Engineer: The target is a cytoplasmic protein from Bacteroidota, possibly one domain of it, with the sequence: MEDAPMPDEKVFMDILTMKMPFGKYRDTPLKKLPVSYLEWFARKGFPKGYIGILLQALYEIRINGISLPGDNKY

The starting minibinder is: SRPPRRIKAIFERMIIRLIREAKGKPPSKKELEILSKESGVSPKDIEEAFSLSEKELKKKLKGMSLNELAKYAVALAEYSLILKAKAAQ

Here is the predicted structure of the unmutated complex.
């Protein structure tokens, strides 16, 4: 139990290691997506599926003022 | 109203898990330099994470700021990718 990643841990790990699978920022590391792009999703709705979960969690990290190395603050 | 505590706890657990998964395969000097460049954590601090007992590491992480934990998490997540790439060869 303690050796398996909690659901939130897997989401955060994937945010740090995965790339955007589609759109304007396809193949861009998720942590490097501009905050304005995440804000647009927050207004219009995050995509369906797992990528939407990742983007919403990334947005939450950004609005809490956490700086990820290599992120795009703009 | 306390998402930073939850986020901090998630990073702490993720760091501990990543160290456990890498036991027996500490980063080389070249890998420490790469990880340091990507994360902003010094090579010495990255190496220390692999040298401390789990109890000592947990104590160290509890004393760190959220932004410091995020840097550690980036370093160790990148190392996890390196290890996965090695295992796929």

Analyst: All structures and binding effects here are model predictions, and experiments might show something different.

Engineer: With the starting design as the template, do A73F and E78Q together weaken or strengthen its grip?

Analyst: They greatly weaken the predicted grip. Both lie in binder helix 5, where A73 grazes target L16 and E78 forms a salt bridge with target K31. The variant has no reliable pose. Added bulk or lost charge could be responsible.

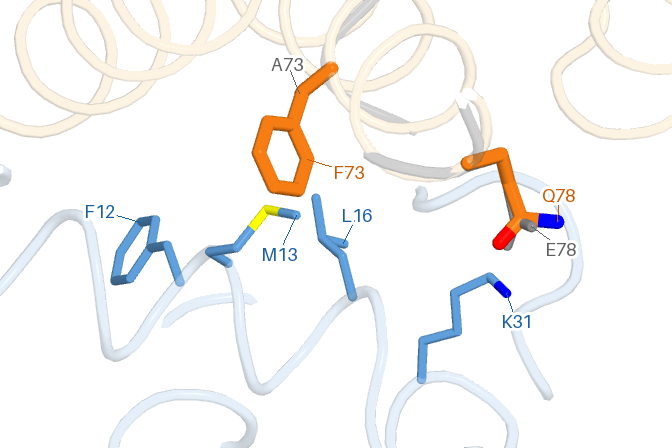
A73F and E78Q are overlaid on the template's pose near target F12, M13, L16 and K31, with old side chains gray, new ones orange and target residues blue. These views use one predicted model apiece and draw its polar contacts as dashes; the text goes by what most predictions agree on, which may be fewer bonds.

Engineer: Is the N67E version a better binder than the template?

Analyst: No, it is predicted to be poorer. Binder N67, in helix 5, hydrogen-bonds to the backbone of target S67, while glutamate makes no lasting contact. Its extra length and lack of a donor group may suit that loop badly.

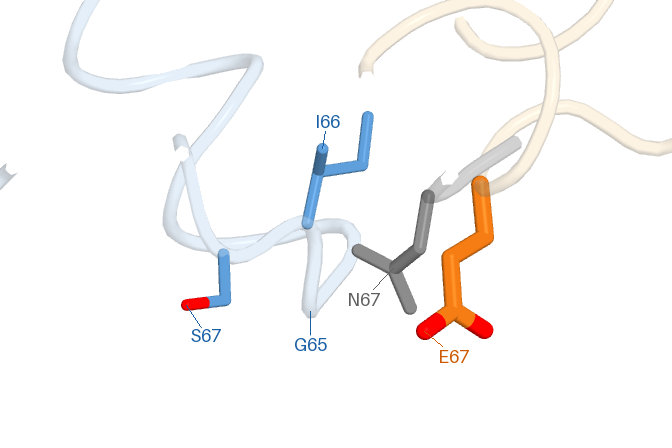
N67E is shown with target G65, I66 and S67.

Engineer: Which describes R13H, a stronger binder or a weaker one?

Analyst: A weaker one, as modelled. Binder R13, in helix 1, lies against target E9 and forms a salt bridge with it. Histidine, shorter and mostly neutral, only brushes target M6 and E9. Binder M14 gains contact with that glutamate, apparently without making up the loss.

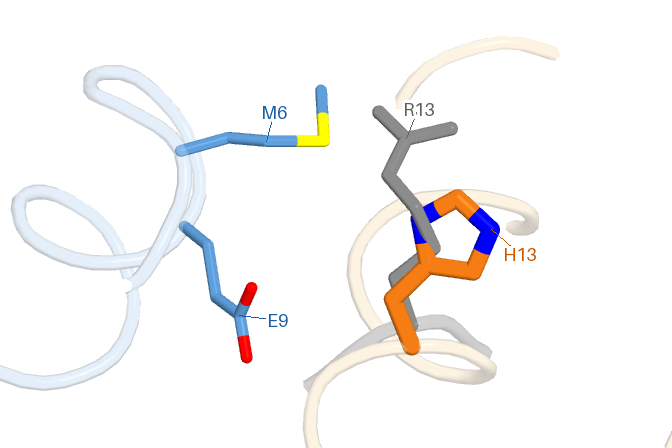
R13H is shown with target M6 and E9.

Engineer: What does E78V do to the grip?

Analyst: It sharply weakens the predicted grip. Valine cannot form the salt bridge to target K31, and no dependable pose emerges. A short, branched side chain is also less favorable in a helix.

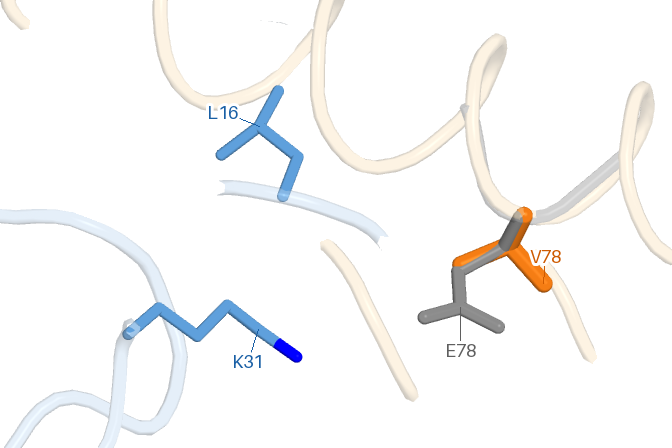
E78V is overlaid on the template's pose near target L16 and K31.

Engineer: Does L66F make a better binder?

Analyst: No, a far poorer one in the prediction. Binder L66, in helix 5, rests against target I66. With phenylalanine, the binder's placement becomes uncertain, suggesting that the ring does not fit beside this loop.

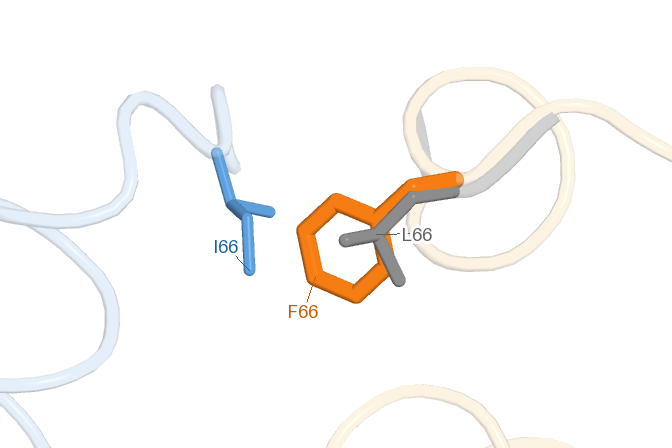
L66F is overlaid on the template's pose near target I66.

Engineer: Is the variant with P3L and R17W stronger or weaker?

Analyst: Weaker, by prediction. In binder helix 1, L3 packs against target N64, which proline only skims. But R17 hydrogen-bonds to the backbone of target D3 and leans on target P5, whereas tryptophan holds no stable contact. Binder N67 also loses its hydrogen bond, while M14 reaches target E9. Losing arginine is a plausible cause, though neither substitution is isolated.

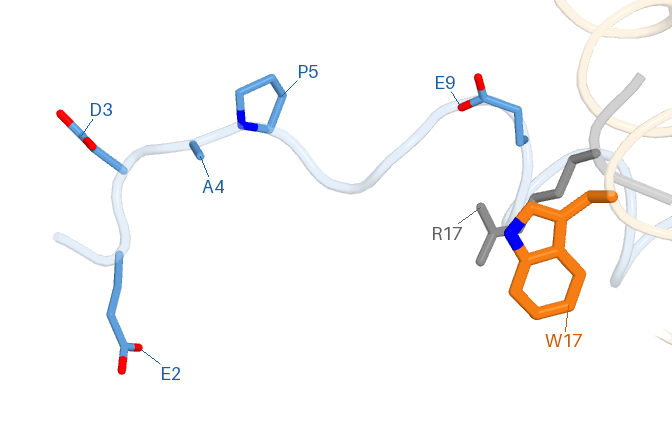
R17W is shown with target E2, D3, A4, P5 and E9.

Engineer: Does I7L loosen or tighten the hold?

Analyst: It loosens the modelled hold. Binder I7, in helix 1, sits against target F12 and I66. Leucine keeps the latter but trades F12 for target M6 and P7. Binder I10 loses target E9 and F12, and binder L18 loses target M13. Side-chain shape appears to matter even at equal size.

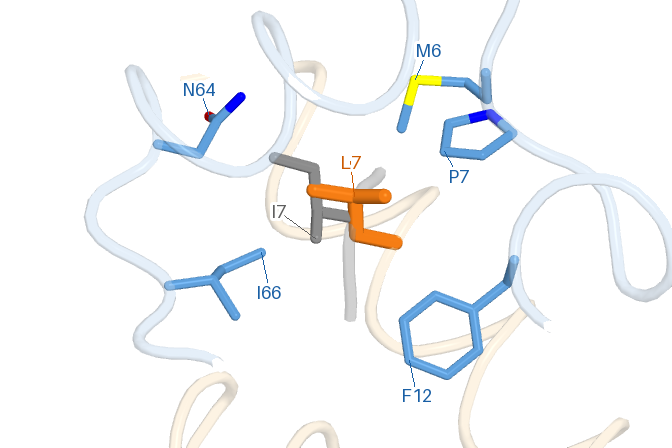
I7L is shown with target M6, P7, F12, N64 and I66.

Engineer: Is the E78M version better than the template?

Analyst: No, it is predicted to be poorer, though less drastically than E78V. Methionine is long and flexible but has no charge to pair with target K31, and its pose is again uncertain.

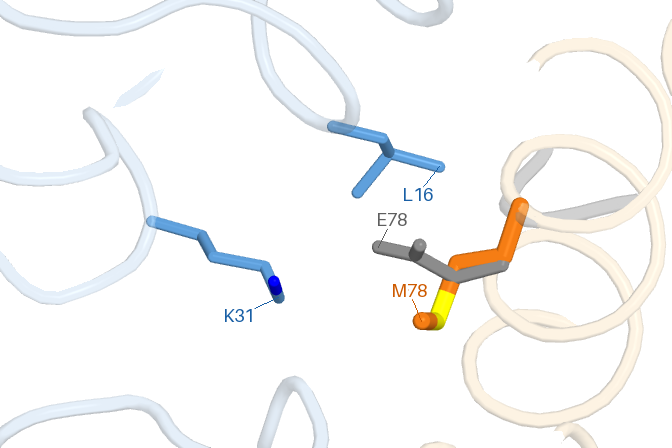
E78M is overlaid on the template's pose near target L16 and K31.

Engineer: Do L66F and N67Q together give a stronger binder or a weaker one?

Analyst: A much weaker one, as computed. Without a trustworthy pose, neither the packing on target I66 nor the bond to target S67 can be confirmed. L66F alone does similar harm, so this says little about glutamine.

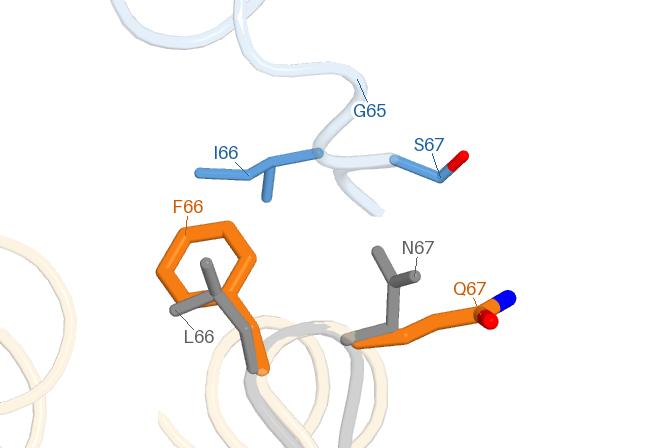
L66F and N67Q are overlaid on the template's pose near target G65, I66 and S67.

Engineer: How do N67W and A73F affect the grip?

Analyst: They weaken it greatly in the prediction, leaving no clear pose. Large rings replace the binder's hydrogen-bond partner for target S67 and its small residue beside target L16. Crowding is plausible at either site.

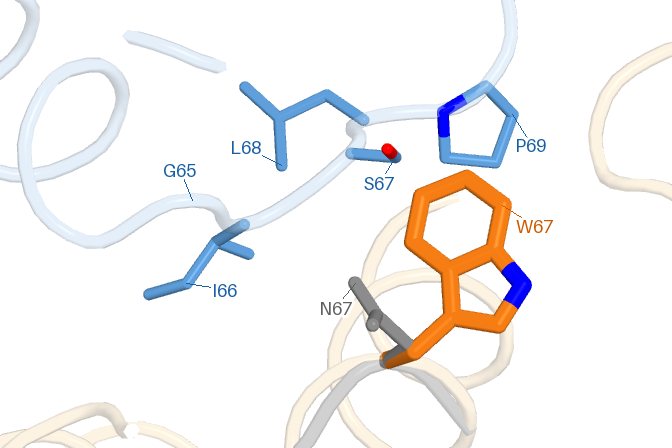
N67W is overlaid on the template's pose near target G65, I66, S67, L68 and P69.

Engineer: Is the version with P3V and E78K a better binder?

Analyst: No, it is expected to be far poorer, and its pose is unresolved. Binder P3 hardly meets target N64, whereas lysine at 78 replaces the partner of target K31 with a like charge. Repulsion is a likely contributor, although P3V may play a part.

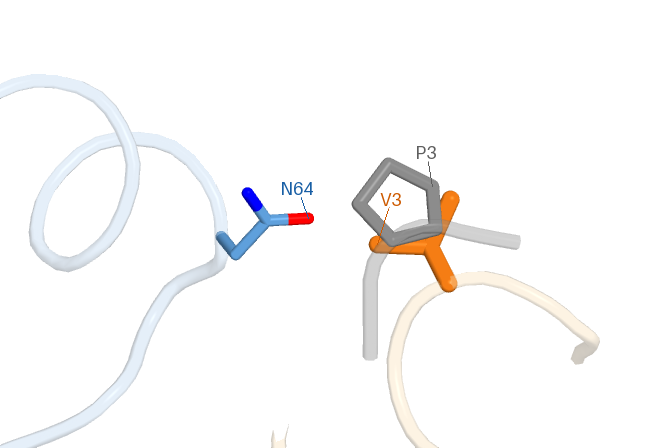
P3V is overlaid on the template's pose near target N64.

Engineer: Is M14F stronger or weaker?

Analyst: Weaker, as modelled. Binder M14, in helix 1, nestles against target F12 and M13; phenylalanine meets target M13 and L16 instead. Binder I7 loses target F12, and binder I10 and R13 stop packing on target E9. Binder I10 and F11 pick up target M6 and I66, respectively. The ring seems to disturb how the helix sits.

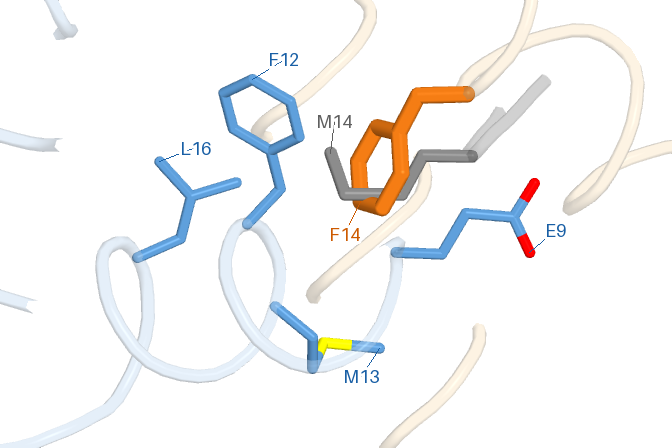
M14F is shown with target E9, F12, M13 and L16.

Engineer: Does E38K weaken or strengthen the grip?

Analyst: It severely weakens the predicted grip, with no convincing pose. Binder E38, in helix 2, only grazes target P69, so the contacts do not explain this. The charge reversal might affect the binder's own fold.

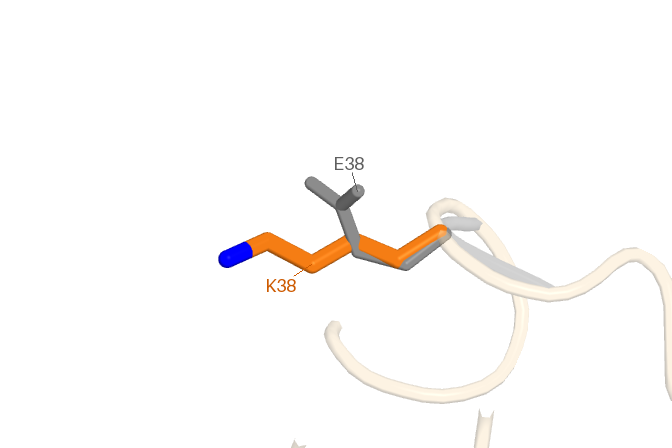
E38K is overlaid on the template's pose, with no target residue close enough to draw.

Engineer: Do I10H and R17L make a better binder?

Analyst: No, a poorer one by prediction. In helix 1, binder I10 lies across target D8, E9 and F12, but histidine meets target M6 instead. Leucine at 17 gives up the bond to target D3 and just brushes target E9. The pose shifts, and binder I7 leaves target F12 and I66. New contacts, including a salt bridge from binder R2 to target E60, apparently fail to compensate.

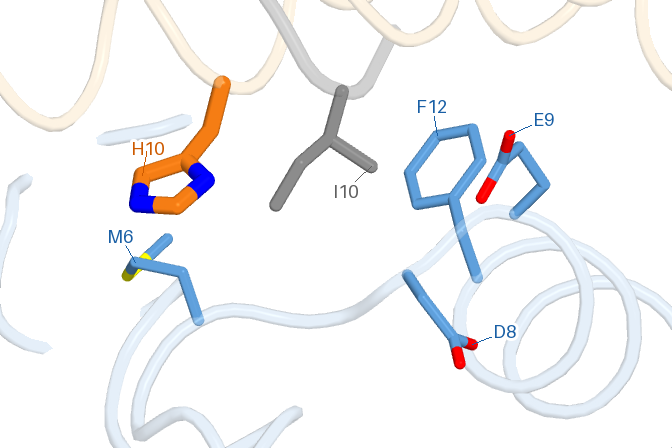
I10H is shown with target M6, D8, E9 and F12.

Engineer: Is the variant with P4L and M14I stronger or weaker?

Analyst: Stronger, as computed, and it becomes the template. In binder helix 1, L4 packs against target N64, which proline scarcely reaches. I14 keeps target F12 and M13 and adds target E9, although binder I10 loses that glutamate and binder A77 loses target M13. Compact isoleucine may fit where phenylalanine does not, but either substitution could supply the gain.

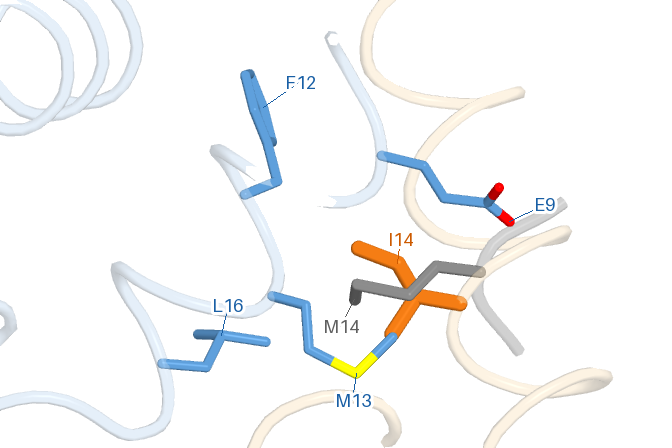
M14I is shown with target E9, F12, M13 and L16.

Engineer: What does K71Q do to this template's grip?

Analyst: It strengthens the predicted grip and is carried forward. Lysine and glutamine at this helix 5 position both rest on target P69, and binder R13 stops packing on target E9, so the contacts offer no explanation. A neutral side chain may be more comfortable beside proline.

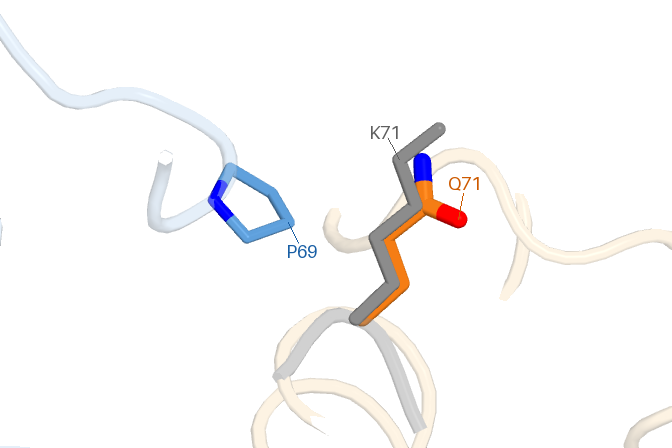
K71Q is shown with target P69.

Engineer: Is the V74Y version a better binder?

Analyst: No, it is modelled as far poorer. Binder V74, in helix 5, touches target K31 and P69. Tyrosine keeps both, reaches target L16 and hydrogen-bonds to target K31. Meanwhile binder L4 moves from target N64 to I66, and binder R17 loses target M13. The added contacts do not account for the drop; perhaps the ring strains the fit.

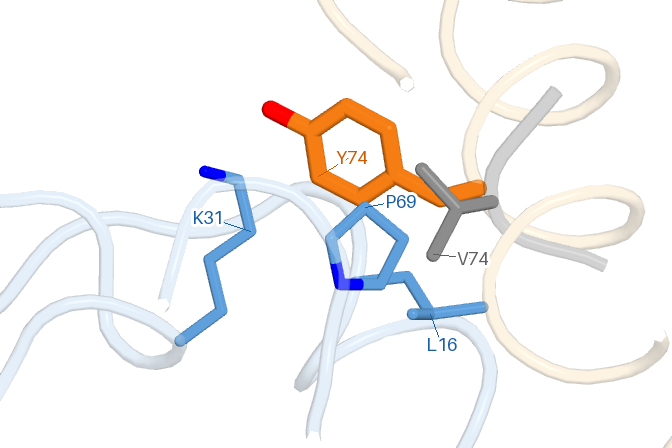
V74Y is shown with target L16, K31 and P69.

Engineer: Is L66A stronger or weaker than the template?

Analyst: Stronger, by prediction, and it is kept. Alanine still touches target I66. Binder L4 switches from target N64 to I66, binder I14 packs on target E9, and binder R17 loses target M13. Given the L66F result, less bulk probably lets the target loop settle more easily.

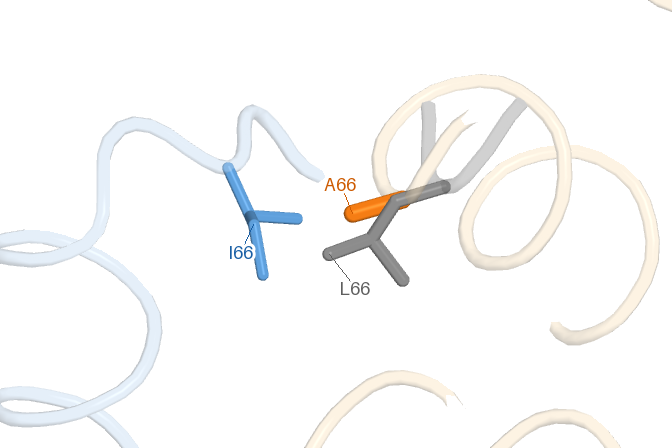
L66A is shown with target I66.

Engineer: Which design is best overall?

Analyst: The one carrying P4L, M14I, L66A and K71Q. It is predicted to bind far better than the start, with a confidently modelled interface. Its sequence is: SRPLRRIKAIFERIIIRLIREAKGKPPSKKELEILSKESGVSPKDIEEAFSLSEKELKKKLKGMSANELAQYAVALAEYSLILKAKAAQ

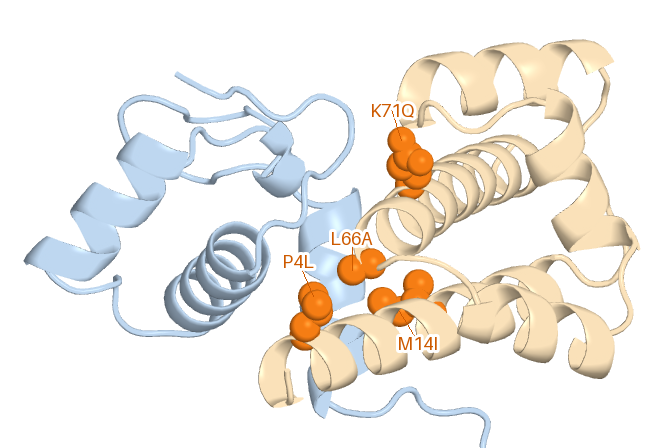
The final complex shows the target in pale blue, the binder in pale orange and the side chains that differ from the start as orange spheres.

Engineer: What does this target want from a binder?

Analyst: The predictions favor a close hydrophobic fit around target F12 and M13, provided by binder I7, I10, F11, I14 and L18. Arginines suit the acidic border: binder R6 pairs with target D8, R13 and R17 pair with target E9, and R17 also bonds to the backbone of target D3 and A4.

Along the target loop from I66 to P69, they favor a small residue at binder 66, asparagine at 67 for the backbone bond, and neutral glutamine at 71. Binder L4 also covers target I66, while V74, A77 and L81 meet target K31, L16 and T17, respectively.

The predictions also favor keeping glutamate at binder 38 and 78, although the salt bridge to target K31 is not evident in the final model. They disfavor swapping isoleucine for leucine at binder 7, removing the arginine at 13, and placing aromatic rings at 14, 66 or 74.